How does a binder grip a helical surface where greasy side chains lie among hydroxyls, backbone polar groups and an acidic side chain? Covering the nonpolar parts is generally favorable, but each polar group taken out of water needs a new partner. That was the problem facing a nanobody at this site on the ribonuclease VapC from an Omnitrophica bacterium.

The target sequence was: MIVLDTHVLIWLALIPGNLSKTASARISEESLAISAIAFLEIGHLLRKGRLKISATLTEFVNSLIETYEIEVIPLTPEIVEISIALLPEVNADPADRIIAASAIYLNAPLVTKDKNLRKAKIVSTVW

The starting nanobody was: QVQLVESGGGLVQPGRSLRLSCAASGYAVSELNMAWYRQAPGKQRELVASILWTGRIKYADSVKGRFTISRDNGKNTVYLQMNSLKPEDTAVYYCNVYFTEYWGQGTQVTVSS

A model of the two together, with the target as the first chain:
Amino acid sequence: MIVLDTHVLIWLALIPGNLSKTASARISEESLAISAIAFLEIGHLLRKGRLKISATLTEFVNSLIETYEIEVIPLTPEIVEISIALLPEVNADPADRIIAASAIYLNAPLVTKDKNLRKAKIVSTVW
Amino acid sequence: QVQLVESGGGLVQPGRSLRLSCAASGYAVSELNMAWYRQAPGKQRELVASILWTGRIKYADSVKGRFTISRDNGKNTVYLQMNSLKPEDTAVYYCNVYFTEYWGQGTQVTVSS
């Protein structure tokens, strides 16, 4: 199992060619998971006009989950506790911390291009 | 910007075959999720087949065993081989970059005795 960050999920849907060779190989070989908080992030991108799609948020997300057989990880108290305990000096926003905490909770790698997460070694990353 | 041009539609008798082509430019089809949709008169557009960037293929139940989606990365083209055509397959067929707003203009397929 591997956990996708929000931007990786968006690239997987819209422009898979933006994925690294390593990320592409792992996504093709493994079961996929995503934090439910990623849906909030997608909603904000749509509202701000930074993401443009032909469907509603619900249609887009449900189609992705079905197409790629993605497991949705809920926001649990255990995941929130991990997110609070993460390195605050990294200055990750709450959604990024929850996504990282979800990967830590599952003992699963996080697929992310984010340089700060990849350098911080707080979670196993793939890129 | 991705541009898509469909071709290969026409009028054919039931039981015959057609091969549709979707020539893409502006991006490699091997790096995209590609789909064929169709729209019959008075009906909503429906997914016929998809081929993911991984090569994973899915078909609508109504065309399974009769239609085959494929791609030729060297020609940057996606194909829909349509065998054993039925009057119910009559529609405008559209190529689409799956999940996106990038559509071709469509090609008419008419199956009539």
């Amino acid at each position: 199992m591997i956990v996708l960050d929000t931007h990786v999920l968006i690239w997987l849907a819209l422009i898979p060619g933006n994925l690294s060779k390593t990320a592409s190989a792992r996504i093709s070989e493994e079961s996929l998971a995503i934090s439910a908080i990623a849906f909030l992030e997608i909603g904000h991108l749509l509202r701000k006009g930074r993401l443009k799609i032909s469907a509603t948020l619900t249609e887009f997300v449900n189609s992705l989950i079905e197409t790629y057989e993605i497991e949705v990880i809920p926001l649990t108290p255990e995941i929130v506790e991990i997110s609070i305990a993460l390195l605050p000096e990294v200055n990750a926003d709450p959604a990024d911390r929850i996504i990282a905490a979800s990967a830590i909770y599952l003992n699963a790698p996080l697929v992310t291009k984010d340089k700060n997460l990849r350098k911080a070694k707080i979670v196993s990353t793939v890129w | 910007q991705v541009q898509l041009v469909e071709s290969g539609g026409g009028l054919v008798q039931p039981g015959r075959s057609l091969r549709l082509s979707c020539a893409a430019s502006g991006y490699a089809v091997s790096e995209l999720n590609m789909a064929w949709y169709r729209q019959a008169p008075g009906k909503q557009r429906e997914l016929v087949a998809s081929i993911l960037w991984t090569g994973r293929i899915k078909y609508a139940d109504s065309v399974k065993g009769r239609f085959t989606i494929s791609r030729d990365n060297g020609k940057n083209t996606v194909y829909l081989q349509m065998n054993s055509l039925k009057p119910e397959d009559t529609a405008v067929y559209y190529c689409n970059v799956y999940f996106t707003e990038y559509w071709g203009q469509g090609t008419q397929v008419t199956v009539s005795s």

All structures and effects on binding here were computed, not measured, and rested on a prediction model's assessment of the interface. Numbering ran sequentially along each chain, without an antibody scheme. Every substitution was made in the nanobody, on the best design so far, called the parent.

## Variant 1: position 99

With Phe99Asp, in CDR3, predicted affinity fell sharply. The phenyl ring had rested against the target's Ala13, Ser63, Leu64, Thr67 and Tyr68, and without it the nanobody could not be placed reliably. A small, charged side chain was probably a poor match for this largely nonpolar patch.

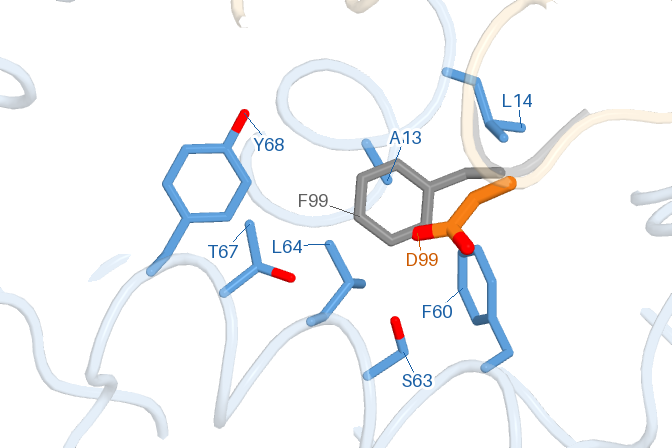
Phe99Asp laid onto the parent's pose, with the old side chain gray, the new one orange, and target residues including Ala13, Leu64 and Tyr68 blue. These views use one predicted model apiece and draw its polar contacts as dashes; the text goes by what most predictions agree on, which may be fewer bonds.

## Variant 2: position 53

Trp53Thr, in CDR2, was disfavored by the calculation. Tryptophan had covered the target's Leu12, Pro16, Leu19 and Ser24 and hydrogen-bonded to Tyr68. No dependable binding pose emerged with threonine, which was likely too small to span that surface.

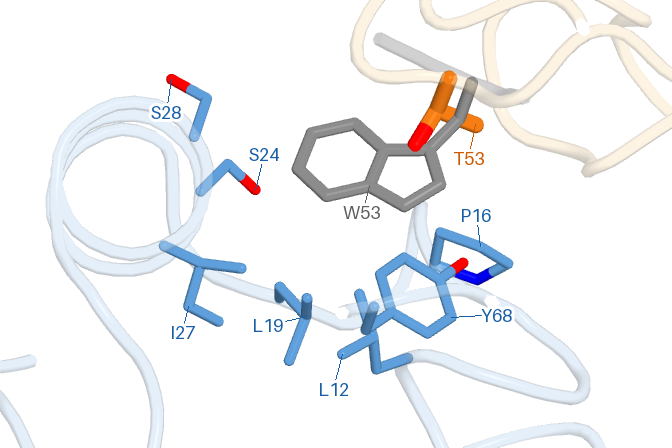
Trp53Thr among target Leu12, Pro16, Leu19, Ser24 and Tyr68.

## Variant 3: positions 31 and 101

Glu31Asp and Glu101Asp shortened two acidic side chains, and predicted affinity rose. Residue 31 kept its backbone hydrogen bond with the target's Gly17, while residue 101 left the target's Ile53 but stayed against Ser54. These contacts did not explain the gain. Both substitutions were carried forward.

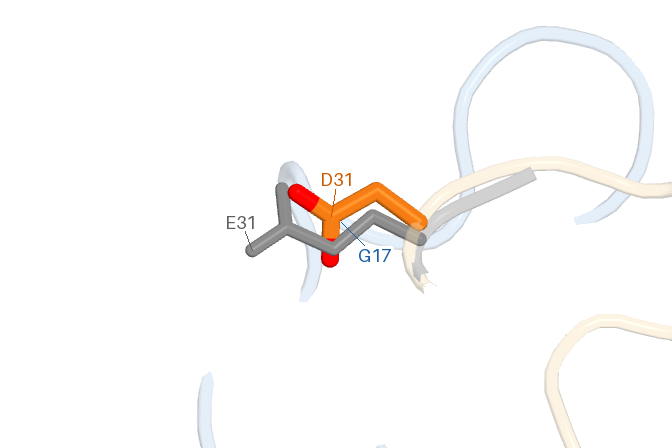
Glu31Asp beside target Gly17.

## Variant 4: position 53

Trp53Tyr left predicted affinity about the same. Tyrosine still touched the target's Leu12, Pro16 and Tyr68, giving up Ile27 and gaining a hydrogen bond to Ser24. The new bond may have offset the smaller ring. The parent kept its tryptophan.

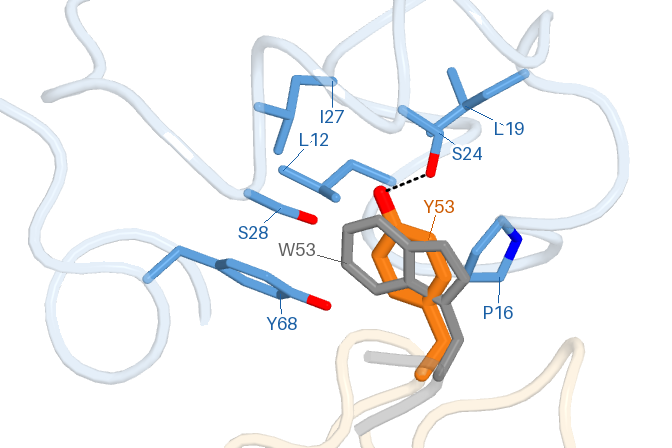
Trp53Tyr with target Leu12, Pro16, Ser24, Ile27 and Tyr68.

## Variant 5: positions 28, 53, 54 and 100

The combination of Ala28Pro, Trp53Tyr, Thr54Ile and Thr100Asn was favored by the calculation and became the parent. Where Thr54 had only grazed the target's Ser28, isoleucine lay against both Ser28 and Tyr68. Asn100 replaced simple contact with the target's Leu14 by a hydrogen bond to its backbone, and Tyr53 again bonded to Ser24. Binder position 28 made no lasting contact before or after.

Elsewhere, the binder's Asn33 and Tyr98 settled against the target's Tyr68 and Thr67, respectively, while its Tyr27 left the target's Ile15. Fuller packing around Tyr68 may have helped, but no single substitution could take the credit.

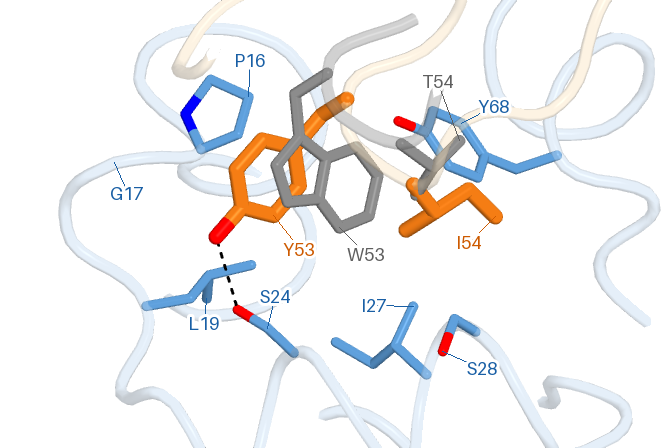
Trp53Tyr and Thr54Ile with target Pro16, Ser24, Ser28 and Tyr68.

## Variant 6: position 56

Arg56Lys made little difference to predicted affinity and was not kept. Lysine preserved the salt bridge to the target's Glu69 but lost arginine's hydrogen bond to the Tyr68 backbone, suggesting that this bond contributed little.

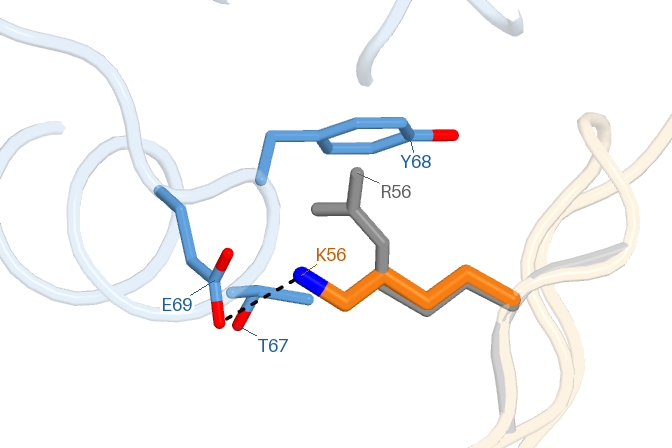
Arg56Lys near target Thr67, Tyr68 and Glu69.

## Variant 7: position 57

The Ile57Lys variant was expected to be a stronger binder, and it became the parent. Neither side chain touched the target consistently, so direct contacts offered no explanation.

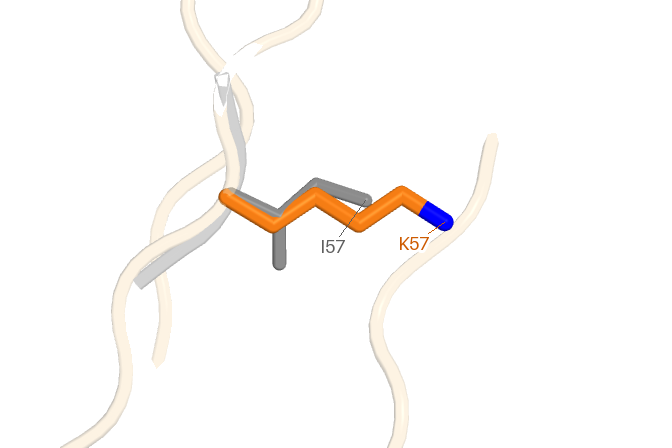
Ile57Lys, with no target residue near enough to draw.

## Variant 8: positions 33, 54, 56 and 98

Asn33Ile, Ile54Leu, Arg56His and Tyr98Ser together were strongly disfavored by the calculation, which found no trustworthy placement. In the parent, Asn33 had hydrogen-bonded to the target's Tyr68 and to the backbone of Leu12 and Ala13, something an isoleucine side chain cannot do. That was one plausible cause, but the other substitutions also put contacts with the target's Ser28, Thr67, Tyr68 and Glu69 at risk.

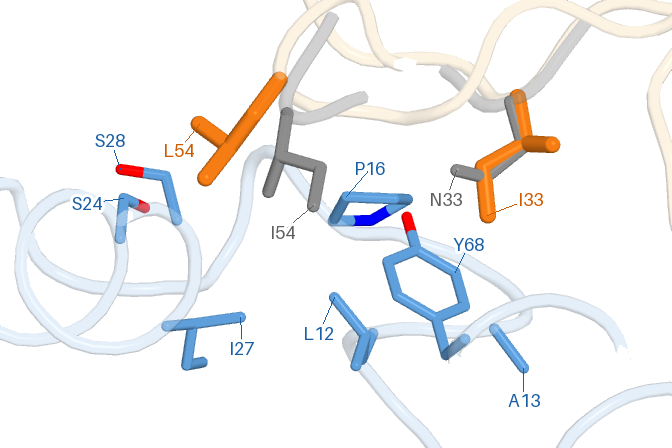
Asn33Ile and Ile54Leu laid onto the parent's pose, near target Leu12, Ala13, Ser28 and Tyr68.

## Variant 9: position 56

Arg56Lys came up again, now alongside Lys57, and predicted affinity was essentially unchanged. As before, the salt bridge to the target's Glu69 survived and the bond to the Tyr68 backbone disappeared. Arginine stayed.

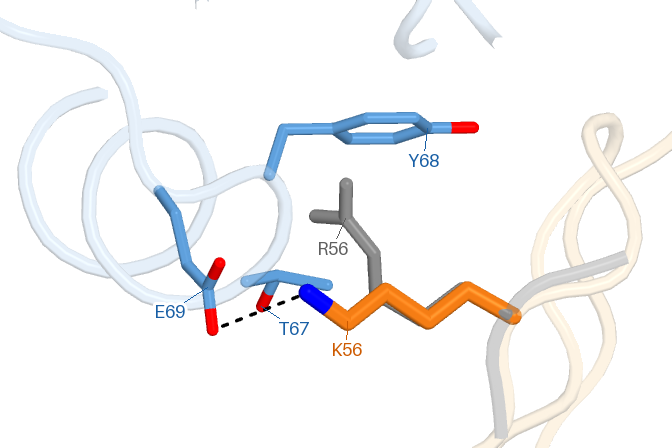
Arg56Lys beside target Thr67, Tyr68 and Glu69.

## Variant 10: positions 31, 53, 54 and 100

With Asp31Glu, Tyr53Trp, Ile54Asn and Asn100Gly, predicted affinity was lower. Glu31 held on to the target's Gly17, but Trp53 lacked the hydrogen bond to Ser24, and Gly100 bonded through its backbone to the target's Ser54 instead of Leu14. Asn54 hydrogen-bonded to the target's Ser28, yet neither it nor Asn33 now packed against Tyr68. The new polar contacts perhaps failed to repay the lost packing, though the four effects could not be separated.

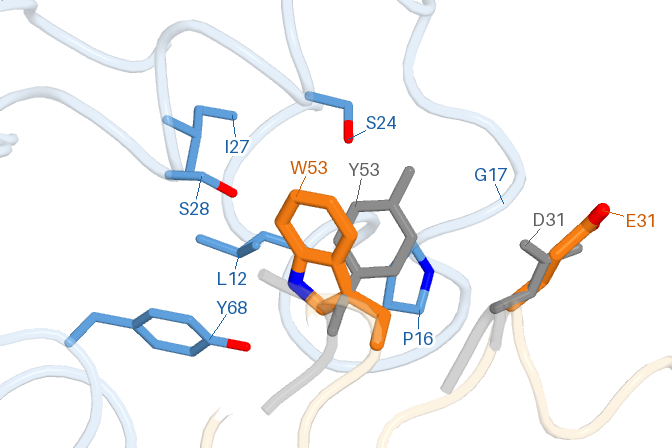
Tyr53Trp and Asp31Glu with target Leu12, Pro16, Gly17 and Ser24.

## Variant 11: position 98

The calculation was indifferent to Tyr98His, so tyrosine remained. Its hydrogen bond to the target's Thr67 gave way to faint contacts with Ala13, Ser63 and Thr67, implying that the bond was dispensable.

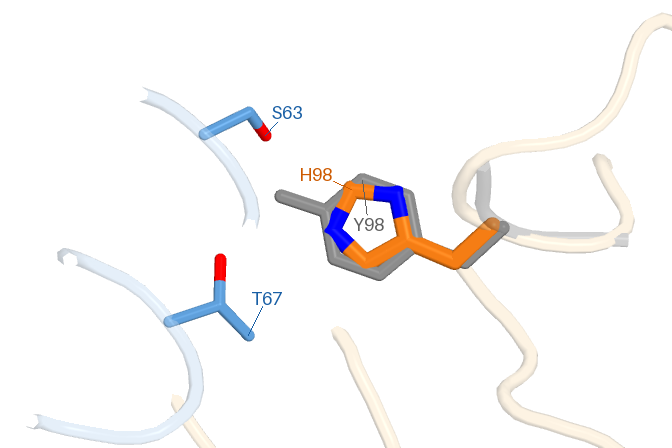
Tyr98His near target Ser63 and Thr67.

## Variant 12: position 54

Ile54Leu, this time alone, made predicted affinity fall steeply. Leucine touched the target's Ser24 and Ser28 but left Tyr68, and the binder's Asn33 also stopped packing on that ring. New contacts from Tyr53 to the target's Leu12 and from Lys58 to its Thr67 backbone evidently did not compensate. Because leucine and isoleucine are isomers, shape seemed to matter more than greasiness. This substitution could also have contributed to the loss in variant 8.

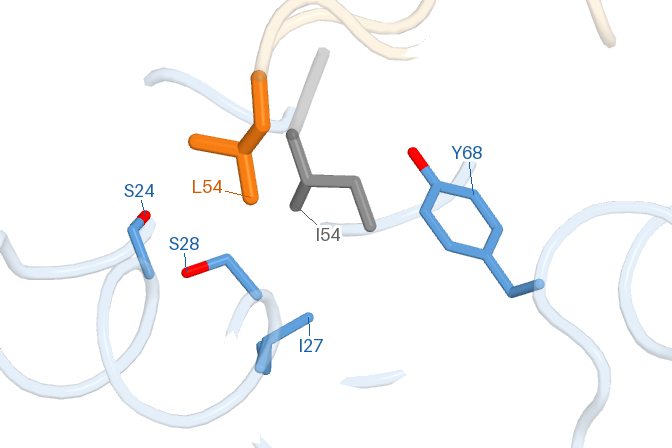
Ile54Leu among target Ser24, Ile27, Ser28 and Tyr68.

## Variant 13: position 52

Leu52Val gave higher predicted affinity and was carried forward. The smaller side chain released the target's Thr67 but stayed on Tyr68. Nearby, the binder's Tyr53 reached the target's Leu19, and Arg56 and Lys58 both leaned against Glu69, although Arg56 lost its salt bridge. Trimming one residue may have let the whole loop sit more snugly.

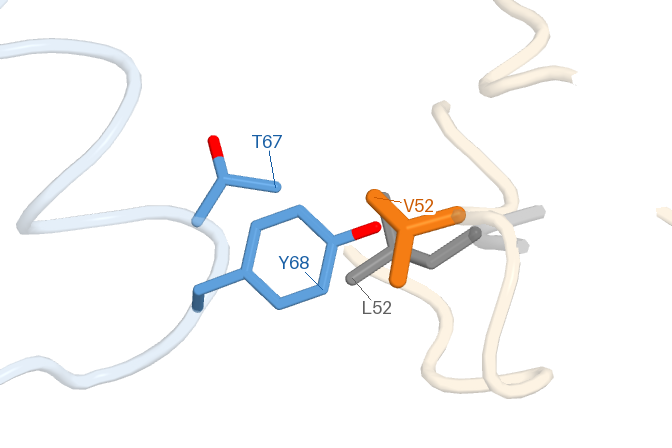
Leu52Val beside target Thr67 and Tyr68.

## Variant 14: position 32

Leu32Asp, in CDR1, was expected to give a much weaker binder. Aspartate made fuller contact with the target's Pro16 than leucine had, but neighboring Asp31 lost both its backbone hydrogen bond and its packing with Gly17. Leucine probably supported the loop's shape in a way that a charged residue could not.

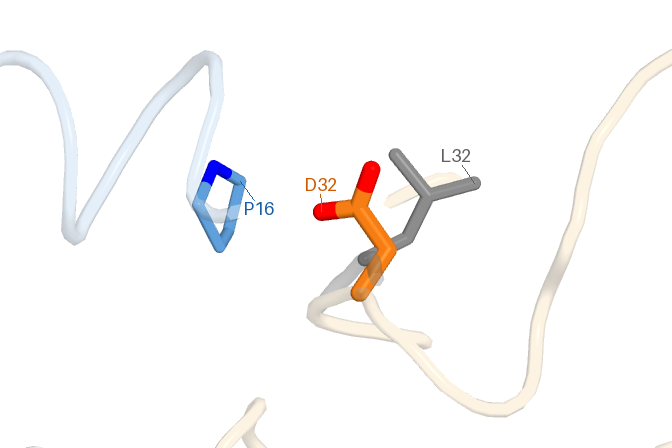
Leu32Asp next to target Pro16.

## Variant 15: positions 31, 52, 53 and 57

When Asp31Glu, Val52Leu, Tyr53Phe and Lys57Thr were combined, predicted affinity fell. Phe53, lacking the hydroxyl, made no hydrogen bond to the target's Ser24, and it also lost Leu19 and the backbone bond to Tyr68. Leu52 regained the target's Thr67 and Arg56 its salt bridge, while contacts at 31 and 57 were unchanged. Since two individually favored residues, Val52 and Lys57, were also removed, the hydroxyl could not be singled out.

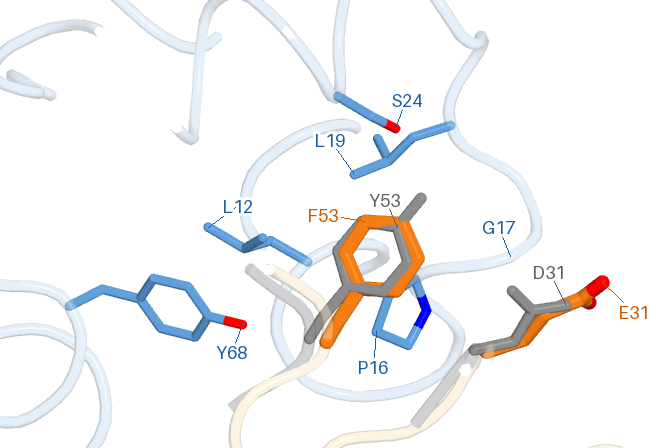
Tyr53Phe and Asp31Glu with target Pro16, Gly17, Leu19, Ser24 and Tyr68.

## Variant 16: positions 31 and 58

Asp31Glu with Lys58Arg was disfavored by the calculation. Arg58 kept the salt bridge to the target's Glu69 but lost Thr67, and Tyr53 slipped off the target's Leu19, even as Arg56 recovered its own bridge. Glu31 met Gly17 just as aspartate had. The lost packing may have mattered, but neither substitution was tested alone.

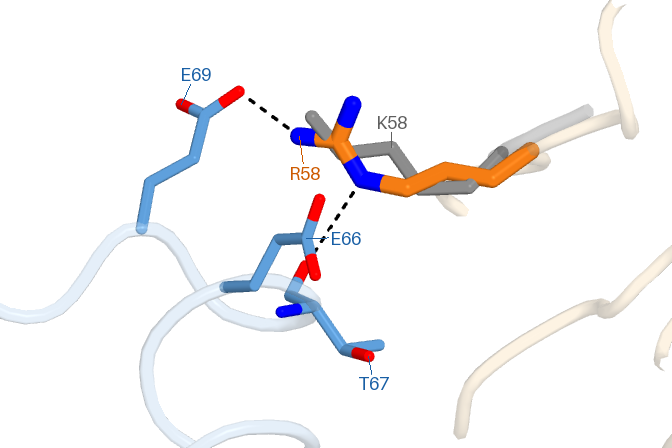
Lys58Arg near target Glu66, Thr67 and Glu69.

## The final design and its lessons

Variant 13 was the best design, with far higher predicted affinity than the start and a confidently modelled interface. It carried Ala28Pro, Glu31Asp, Leu52Val, Trp53Tyr, Thr54Ile, Ile57Lys, Thr100Asn and Glu101Asp.

Its sequence was: QVQLVESGGGLVQPGRSLRLSCAASGYPVSDLNMAWYRQAPGKQRELVASIVYIGRKKYADSVKGRFTISRDNGKNTVYLQMNSLKPEDTAVYYCNVYFNDYWGQGTQVTVSS

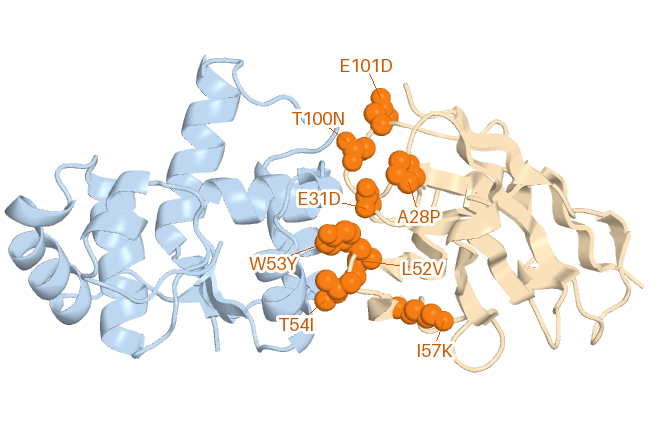
The final complex, with the target pale blue, the binder pale orange, and side chains that differ from the start as orange spheres.

So what did this target want? The predictions favored close nonpolar packing: Phe99 on the patch around the target's Ala13 and Leu64, and the beta-branched Val52 and Ile54 against its Tyr68. At binder position 53 they favored an aromatic ring over the target's Pro16, with tyrosine and tryptophan about equal when compared directly.

Around that core, the favored design hydrogen-bonded to the target's backbone through Asp31, Asn33 and Asn100, although none of these was changed in isolation. It set basic residues beside the target's Glu69, with lysine at 58 and arginine at 56, where lysine had done as well. Position 98 tolerated histidine, and Lys57 was favored without a steady contact.

The predictions argued against aspartate at 99 or 32, a small residue such as threonine at 53, and leucine at 54, where merely moving a methyl branch was costly.